Mutating an antibody Fv against a Clostridium FeoA domain protein

The surface covered by the binder runs across short strands of the target, their connecting loops and the neighboring helices, and it mixes hydrophobic side chains with charged ones. The target was a FeoA domain protein from Clostridium, and the binder was an antibody Fv with a heavy chain (HC) and a light chain (LC). All structures and effects on binding described here came from computer predictions, not from laboratory measurements.

Target sequence: MECRGFGRRKRGNRGNRFKGMPLNLATRGTRVRIECIMGNENIVIRLKEMGLINGKIISIAKNDVGSLILGLDDSRIILARGMASKILVSEI

Starting design: VH: EVQLVESGPALVKPTQTLTLTCSFSGFSLSTSGVRVSWIRQPPGKALEWLALIGVYDGKDYITYSSSLKTRLTISKDTSKSQVVLTMTNMDPVDTATYYCARTLEDDLFPTWKFDLWGRGTLVTVSS VL: QPVLTQPPSASGTPGQRVTISCSGSSSNTGLNFLSWYQQVPGTAPKLLIYGGNRRPSGVPDRFSGSKSATSASLAISGLQSEDEADYYCAAITTDEPISYVFGGGTKLTVL

A model of the two together, with the target as the first chain:
């Protein structure tokens, strides 16, 4: 698990730096950068096999119940919402 | 014990609205990861998925087959352990056995499998 | 509409191995969360394989599945007369909205 610099989430809009949000909360139609992955080694390995690594830029094609559809390079992938909650992202 | 049972009219006239009820026991729609779908099968033909309903993050999640969405409405009554499908403007081509089926999913590693099916109910749309 | 393509029929003799294929449409990543169902005529479908290659409890290990990015296969080894049935693959679309698609089905005859 490699979540450096991750701090307090939003609590107000003044004085707090945006550190990231869970991917499962990302808005349809936006692009995000993966900041870090929270989870055990098995989760990290599985996400890496899908191409979901720190620094990767992905698009949010759909954010539905149970799953997200992500644009990754030239393809689309389906990611479970529970798995997406392990990935912290920032909007681009 | 854990089961789903479909009920509704066996015969519907063209243009009428079909209402089907899926009654289930042994599980709850309020449980995160539970979904109920409707699937139909015309006599001698392939399975066709119609709609699903479930609950995720405390909110209802509904999706429909894109080709039929203007004719379909799915709803639930959690207190009665029921899911209801309404299909408008029935036509003889809609004659089929209608099944309800369950998906029960883990939030991290879902499989989207239909692990439990009702016995089905035949609906004939007679000219 | 996404389509999963299966051969309309397959056959084999008792004791042999038979495979049934399932391929996605030309839209590429169409085999997400692949599952297989057996349907004996006059009955409801029954889950055989999920996640491309996993068996639920109660399904004999002579049923197996495999999957690549664009195709999948159900294999039945040690073919038995009770395996005569219709077999369907199913997957989740990457199009909007997320929905299920079934293959056209394969009628398996045991000779």
């Amino acid at each position: 698990m490699e979540c450096r610099g991750f701090g307090r989430r939003k609590r107000g809009n003044r004085g707090n730096r945006f550190k990231g949000m869970p991917l499962n909360l990302a808005t349809r139609g936006t692009r995000v950068r993966i900041e870090c992955i929270m989870g055990n080694e098995n989760i990290v390995i599985r996400l890496k096999e899908m191409g979901l690594i720190n620094g990767k830029i992905i698009s949010i094609a759909k954010n539905d119940v149970g799953s997200l559809i992500l644009g990754l390079d030239d393809s689309r992938i389906i990611l479970a919402r529970g798995m997406a909650s392990k990935i912290l992202v920032s909007e681009i | 014990e854990v089961q789903l049972v479909e009920s509704g009219p066996a015969l519907v006239k063209p243009t009428q609205t079909l209402t089907l009820t899926c009654s289930f026991s042994g599980f709850s729609l309020s449980t995160s990861g539970v979904r109920v779908s409707w699937i139909r099968q015309p006599p001698g033909k392939a399975l066709e998925w119609l709609a699903l309903i479930g609950v995720y993050d405390g909110k209802d999640y509904i999706t429909y087959s894109s080709s039929l969405k203007t004719r379909l409405t799915i709803s639930k009554d959690t207190s009665k352990s029921q899911v209801v499908l309404t299909m408008t403007n029935m036509d003889p081509v809609d004659t089929a056995t209608y099944y309800c089926a369950r998906t029960l999913e883990d939030d991290l590693f879902p499989t989207w499998k239909f692990d439990l099916w009702g016995r089905g109910t035949l609906v004939t749309v007679s000219s | 509409q996404p389509v999963l393509t299966q051969p309309p029929s397959a056959s084999g003799t008792p004791g042999q191995r038979v495979t049934i294929s399932c391929s996605g449409s030309s839209s590429n990543t169409g085999l997400n969360f692949l599952s297989w169902y057996q349907q004996v005529p006059g009955t409801a479908p029954k889950l055989l394989i999920y996640g491309g290659n996993r068996r639920p409890s109660g399904v004999p290990d002579r049923f197996s599945g495999s999957k690549s990015a664009t195709s999948a296969s159900l294999a039945i080894s040690g073919l038995q007369s009770e395996d005569e049935a219709d077999y369907y693959c199913a997957a989740i679309t990457t199009d909007e909205p997320i929905s299920y698609v079934f293959g056209g089905g394969t009628k398996l005859t045991v000779l």

Residues are numbered sequentially along each chain, not by an antibody convention. Each mutant was made from the best design so far and compared with it.

The first mutant combined HC Asp107 to Glu, LC Leu31 to Ile, LC Phe33 to Thr and LC Ile98 to Leu, and was expected to be a stronger binder than the start. The starting design had not been placed reliably on the target. Now LC Thr33 and LC Leu98 both rested against target Ile78, while LC Ile31 lay on target Ser75 and formed a main-chain hydrogen bond with target Arg76. HC Glu107 only grazed target Ala80. Covering the hydrophobic Ile78 plausibly helped, although no single mutation could be credited. All four were carried forward.

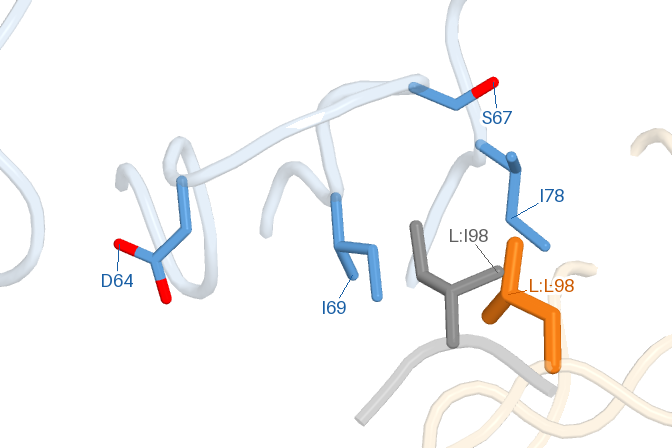
LC Ile98 to Leu near target Asp64, Ser67, Ile69 and Ile78, with the old side chain gray, the new one orange and target residues blue. These views use one predicted model apiece and draw its polar contacts as dashes; only those that persist from model to model count as bonds in the text.

HC Asp106 to Trp with HC Leu108 to Met, both in CDR-H3, was disfavored by the calculation. Position 106 traded a marginal contact with target Arg46 for one with Ala80, so the large ring buried little. HC Met108 reached target Ile43 and Lys86, leaving Gly82 and Met83, where leucine had sat. HC Phe109 also lost target Leu47. Contacts gained elsewhere apparently did not make up for this shift along the helices, and the pair was dropped.

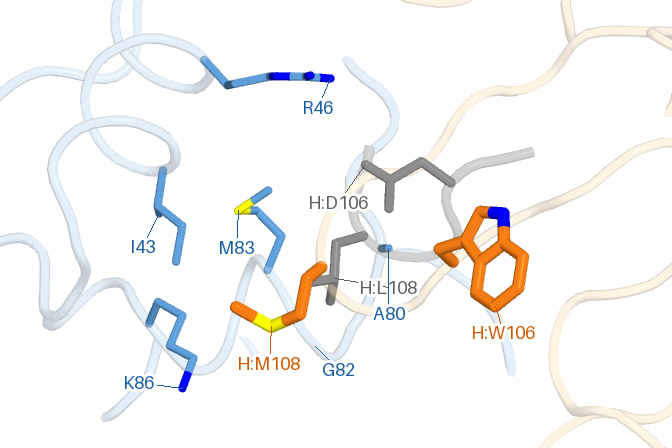
HC Asp106 to Trp and HC Leu108 to Met near target Ile43, Arg46, Ala80 and Met83.

Together, HC Thr103 to Ile, HC Phe109 to Val, LC Thr94 to Asp and LC Leu98 to Ile were predicted to destabilize the complex greatly. No dependable binding arrangement remained. HC Phe109 had spread over target Ile43, Arg46, Leu47, Met50 and Met83, a patch that valine is probably too small to cover. LC Thr94 had touched target Ile69 and Ile78 and hydrogen-bonded to Arg76, and LC Leu98 had also touched Ile78. HC Thr103 had made no lasting contact. With several anchors changed at once, the cause could not be isolated.

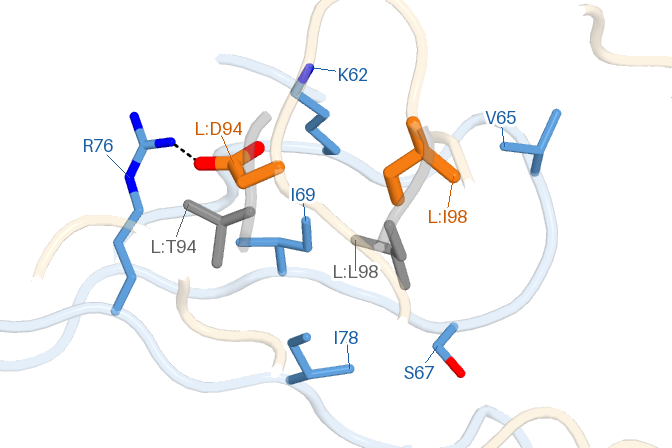
LC Thr94 to Asp and LC Leu98 to Ile near target Ile69, Arg76 and Ile78.

HC Pro110 to Leu with LC Ser26 to Pro was predicted to stabilize the complex. Where proline had met target Ala80, HC Leu110 reached Ile78, adding to the hydrophobic cover there. LC position 26 exchanged a hydrogen bond to the backbone of target Asp74 for a main-chain bond with Arg76. Elsewhere, HC Tyr56 settled on target Val65 and Gly66, and LC Glu96 formed a salt bridge with target Arg28. Either mutation could have driven the gain, and both entered the best design so far.

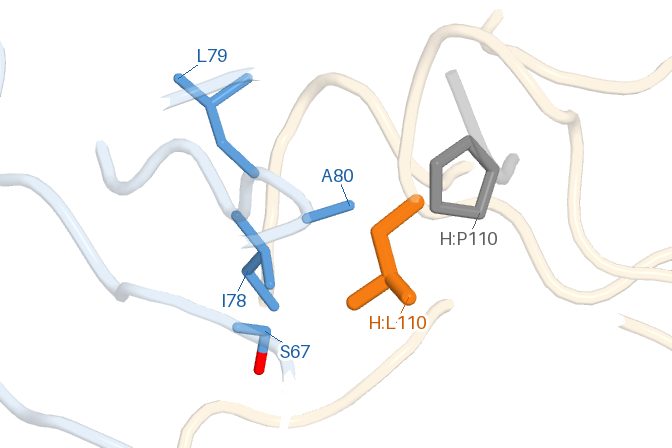
HC Pro110 to Leu near target Ser67, Ile78, Leu79 and Ala80.

A mutant carrying HC Leu108 to Tyr and LC Asn32 to Leu was expected to be a much weaker binder. The tyrosine kept target Met83 and added Ile43, Arg46 and a main-chain bond with Ala80. LC Leu32, however, retained only target Met50, losing the asparagine's contact with Ile77 and its hydrogen bond to the Ile78 backbone. LC Ile31 lost its bond with target Arg76, and LC Thr33 left Ile78. A leucine side chain cannot hydrogen-bond, so CDR-L1 may have loosened from the strand, though the tyrosine could also have contributed.

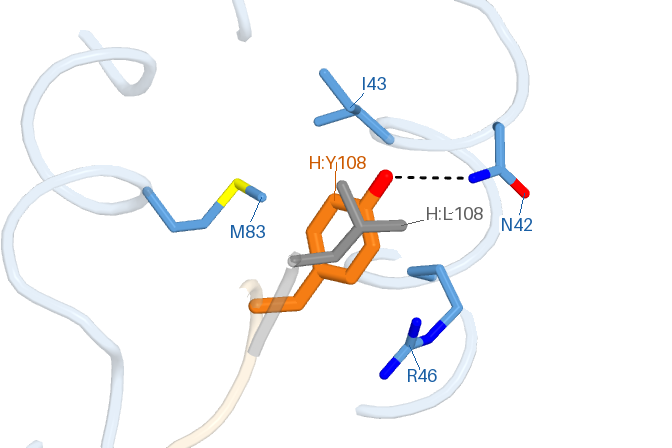
HC Leu108 to Tyr near target Asn42, Ile43, Arg46 and Met83.

The calculation on HC Leu108 to Phe, HC Phe109 to Lys, LC Thr94 to Trp and LC Asp95 to Thr strongly disfavored the set. The Fv could no longer be positioned with confidence. Lysine put a positive charge where HC Phe109 had lain among target Arg46, Leu47, Met50 and Met83, a likely mismatch. Tryptophan may have crowded the site of LC Thr94 beside target Ile69, Arg76 and Ile78. Before mutation, HC Leu108 had touched target Met83, and LC Asp95 had only skimmed Ile69.

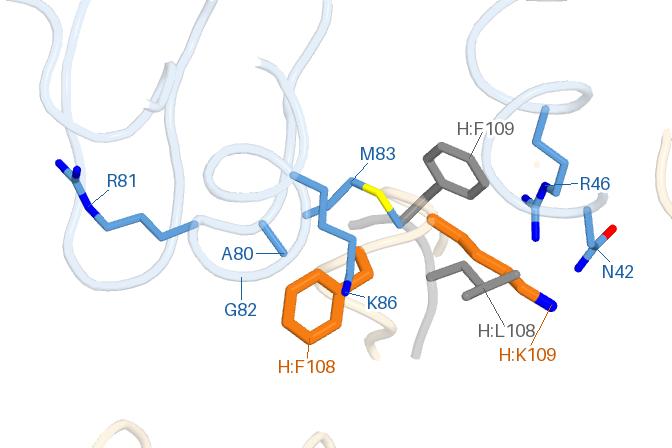
HC Leu108 to Phe and HC Phe109 to Lys, laid onto the earlier design's pose, near target Arg46, Ala80 and Met83.

LC Thr94 to Asp with LC Leu98 to Asn was predicted to destabilize the complex severely. Again no reliable placement emerged. Both original CDR-L3 residues had contacted target Ile69 and Ile78, with their backbones hydrogen-bonded to target Lys62 and Asp64, respectively. Burying a carboxylate and an amide against isoleucines would cost their interactions with water, which probably explained the result.

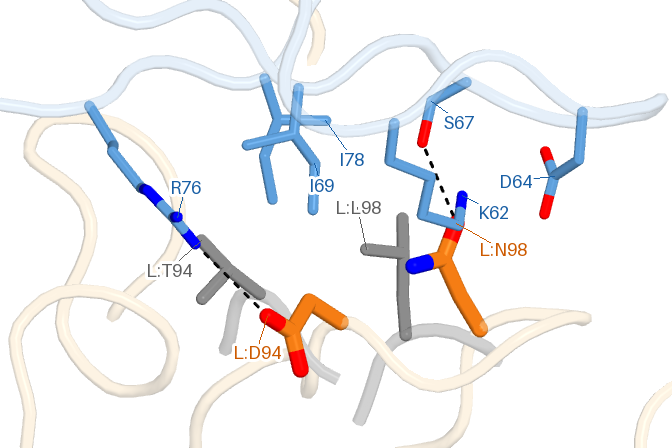
LC Thr94 to Asp and LC Leu98 to Asn near target Lys62, Asp64, Ile69 and Ile78.

On its own, LC Asp95 to Ser left predicted binding about the same. Aspartate had brushed target Ile69, and serine brushed Ile69 and Lys62. The position seemed peripheral, and aspartate was retained.

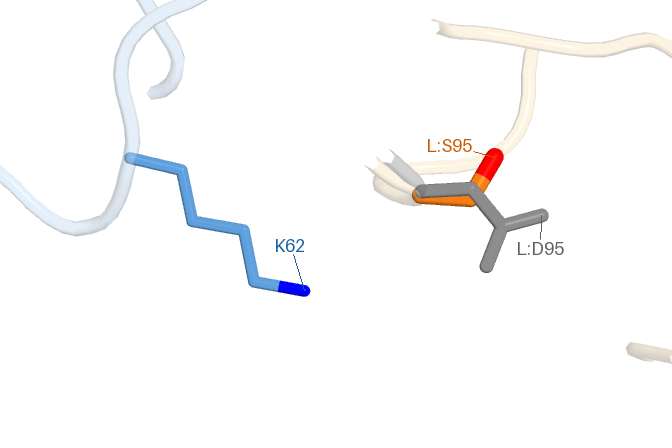
LC Asp95 to Ser near target Lys62.

LC Thr29 to Ile, also tested alone, was favored by the calculation. Both residues made only glancing contact with target Arg76, so the contacts did not explain the gain. An effect on the shape of CDR-L1 was possible but not shown. This mutant became the best design so far.

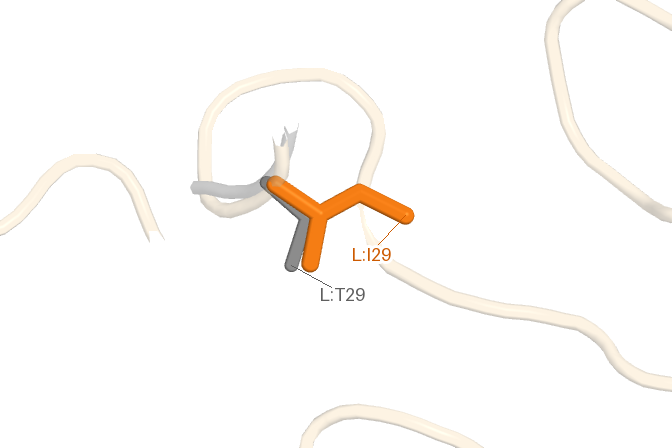
LC Thr29 to Ile, with no target residue close enough to be drawn.

Pairing HC Thr111 to Tyr with LC Asp95 to Ser gave what was expected to be a far weaker binder. HC Thr111 had no persistent target contact, and tyrosine just reached Arg46. LC Ser95 grazed target Lys62 instead of Asp64 and Ile69. HC Tyr61 lost its hydrogen bond to target Asp64 and its contact with Val65, and LC Thr94 lost its backbone bond to Lys62. Since the serine had been neutral in an earlier background, the bulky tyrosine was the likelier cause, perhaps by shifting the Fv.

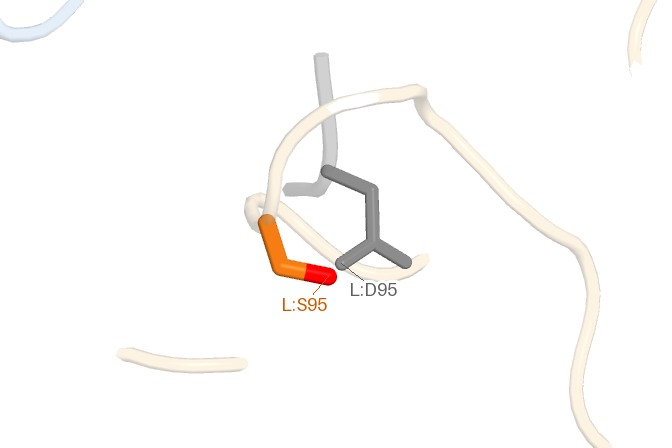
LC Asp95 to Ser, with no target residue close enough to be drawn.

LC Ser27 to Tyr, LC Ile29 to Leu, LC Gly30 to Leu and LC Asn53 to Asp were jointly predicted to destabilize the complex by a wide margin. Positions 27 and 29 still only skirted target Arg76, and position 53 lost its faint contact with target Glu49. LC Leu30 pressed on target Arg76, Ile77 and Ile78, where glycine had hardly reached. Meanwhile HC Tyr56 left target Val65 and Gly66, and HC Tyr61 lost its bond to Asp64. Added bulk in CDR-L1 may have levered CDR-H2 away.

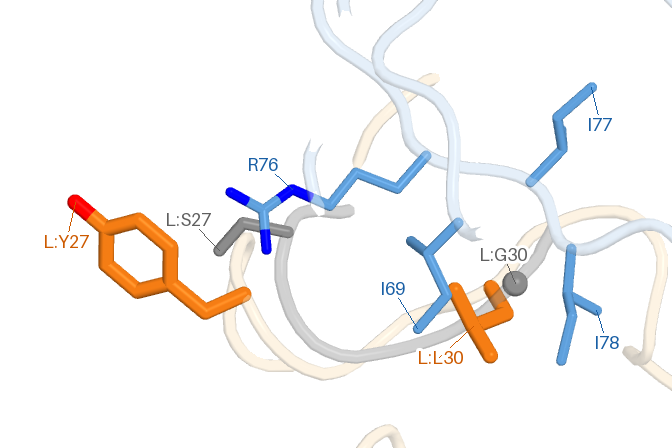
LC Gly30 to Leu and LC Ser27 to Tyr near target Ile69, Arg76, Ile77 and Ile78.

The combination of HC Tyr61 to Gly, LC Arg54 to Ser, LC Asp95 to Glu and LC Leu98 to Ile was heavily disfavored by the calculation. Glycine gave up the tyrosine's hold on target Asp64 and Val65, and LC Ile98 lost leucine's contacts with Asp64, Ile69 and Ile78. LC Ser54 removed a like-charge pairing with target Arg46, but also the contact itself. LC Glu95 remained marginal. LC Glu96 lost its salt bridge to target Arg28 and approached the negatively charged Asp64. These losses probably outweighed any relief from repulsion.

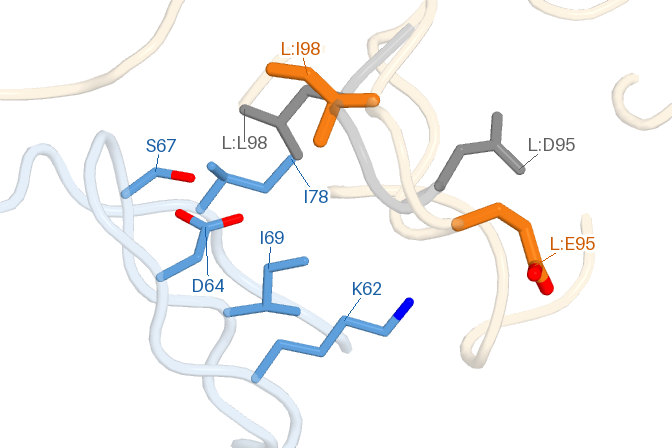
LC Leu98 to Ile and LC Asp95 to Glu near target Lys62, Asp64, Ile69 and Ile78.

With HC Phe109 to Ile and HC Leu110 to Pro, the Fv was expected to be a much weaker binder. HC Ile109 kept target Arg46 but lost Met50 and Met83, suggesting that a branched aliphatic side chain lacked the ring's reach. The restored proline touched target Leu79 instead of Ile78. Both CDR-H2 tyrosines also lost target Val65, so the effect spread beyond CDR-H3.

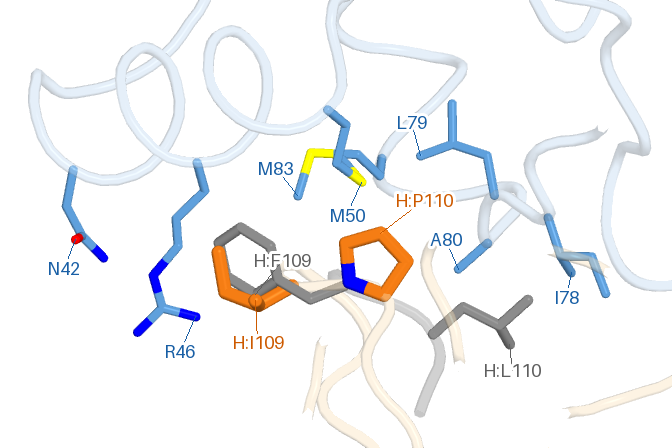
HC Phe109 to Ile and HC Leu110 to Pro near target Arg46, Met50, Ile78 and Met83.

LC Asn53 to Ser was neither favored nor disfavored by the calculation. The light touch of this CDR-L2 residue on target Glu49 disappeared, evidently at little cost. Asparagine stayed in the design.

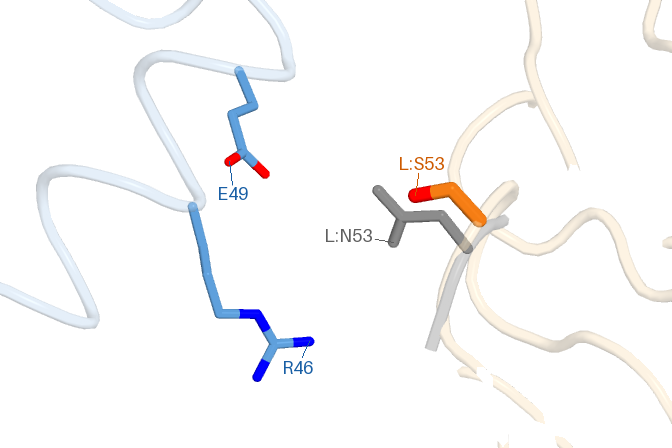
LC Asn53 to Ser near target Arg46 and Glu49.

HC Tyr61 to Gln with LC Leu98 to Met was predicted to destabilize the complex markedly. Although glutamine can hydrogen-bond, it kept neither the bond to target Asp64 nor the contact with Val65. LC Met98 held target Ile69 and Ile78 but lost Asp64. Once more LC Glu96 left target Arg28 and came close to Asp64. Losing the tyrosine was a plausible cause, but the methionine could not be cleared.

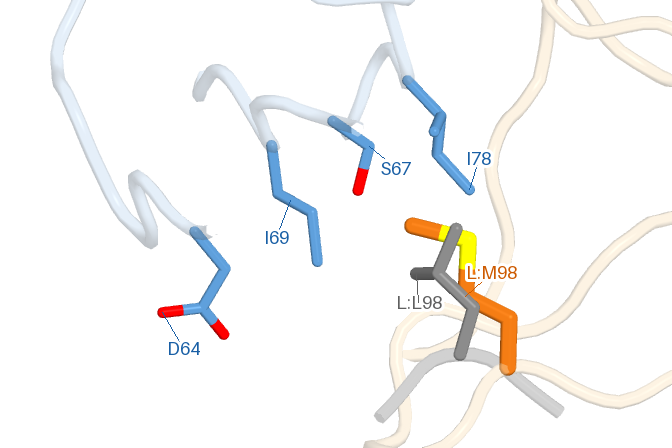
LC Leu98 to Met near target Asp64, Ser67, Ile69 and Ile78.

HC Phe109 to Asn, LC Pro26 to Leu, LC Asn32 to Asp and LC Glu96 to Pro made up a mutant that was strongly disfavored by the calculation. Its position on the target was uncertain. Asparagine probably suited target Met50 and Met83 poorly, and proline could not preserve the salt bridge to target Arg28. Unlike asparagine, LC Asp32 had no side-chain donor for the target Ile78 backbone. LC Pro26 had been bonded to target Arg76 through the main chain. Any of these changes could have mattered.

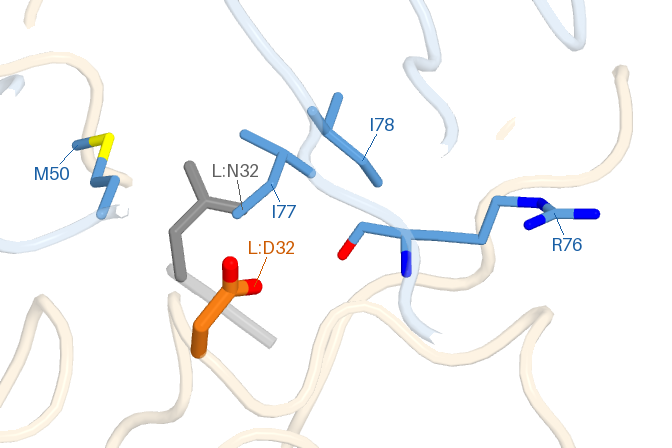
LC Asn32 to Asp, laid onto the earlier design's pose, near target Met50, Arg76, Ile77 and Ile78.

LC Ser27 to Gly was expected to bind about as well as the best design so far. Both residues sat at the fringe of target Asp74 and Arg76, so the hydroxyl seemed dispensable. The mutation was not kept.

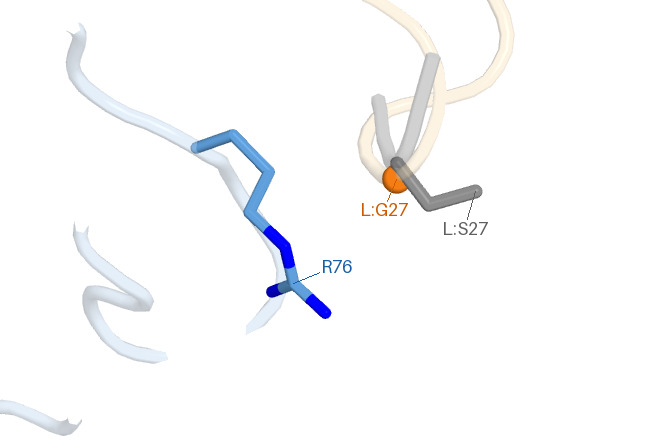
LC Ser27 to Gly near target Arg76.

The best design overall was the mutant that introduced LC Ile29. It also carried HC Glu107 and Leu110 and LC Pro26, Ile31, Thr33 and Leu98. It was expected to be a far stronger binder than the start, although its modelled interface was only moderately certain.

Final design: VH: EVQLVESGPALVKPTQTLTLTCSFSGFSLSTSGVRVSWIRQPPGKALEWLALIGVYDGKDYITYSSSLKTRLTISKDTSKSQVVLTMTNMDPVDTATYYCARTLEDELFLTWKFDLWGRGTLVTVSS VL: QPVLTQPPSASGTPGQRVTISCSGSPSNIGINTLSWYQQVPGTAPKLLIYGGNRRPSGVPDRFSGSKSATSASLAISGLQSEDEADYYCAAITTDEPLSYVFGGGTKLTVL

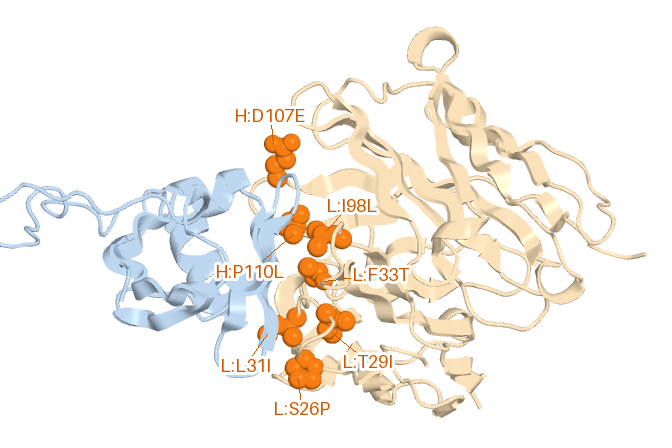
The whole final complex, with the target pale blue, the binder pale orange and side chains that differ from the start as orange spheres.

The predictions favored hydrophobic cover of target Ile69 and Ile78, supplied by HC Leu110 and LC Thr33, Ile92, Thr94 and Leu98. Along the same strand, they favored main-chain bonds from LC Pro26 and Ile31 to target Arg76, and a hydrogen-bonding asparagine at LC 32 facing the Ile78 backbone. On the helices, the preferred arrangement was an aromatic ring at HC 109 across target Arg46, Met50 and Met83, with leucine beside it at HC 108. HC Tyr56 and Tyr61 held the target region from Asp64 to Gly66, and acidic LC Glu96 paired with target Arg28. Isoleucine was preferred to threonine at LC 29, while LC 27, 53 and 95 each tolerated a small substitute.

Changes to avoid, all inferred from combined mutations, were charged or amide side chains at LC 94 and 98, loss of the ring at HC 61 or 109, replacement of LC Asn32, and extra bulk at LC 30 or HC 111. New local contacts were not favored when they came with the loss of established ones elsewhere.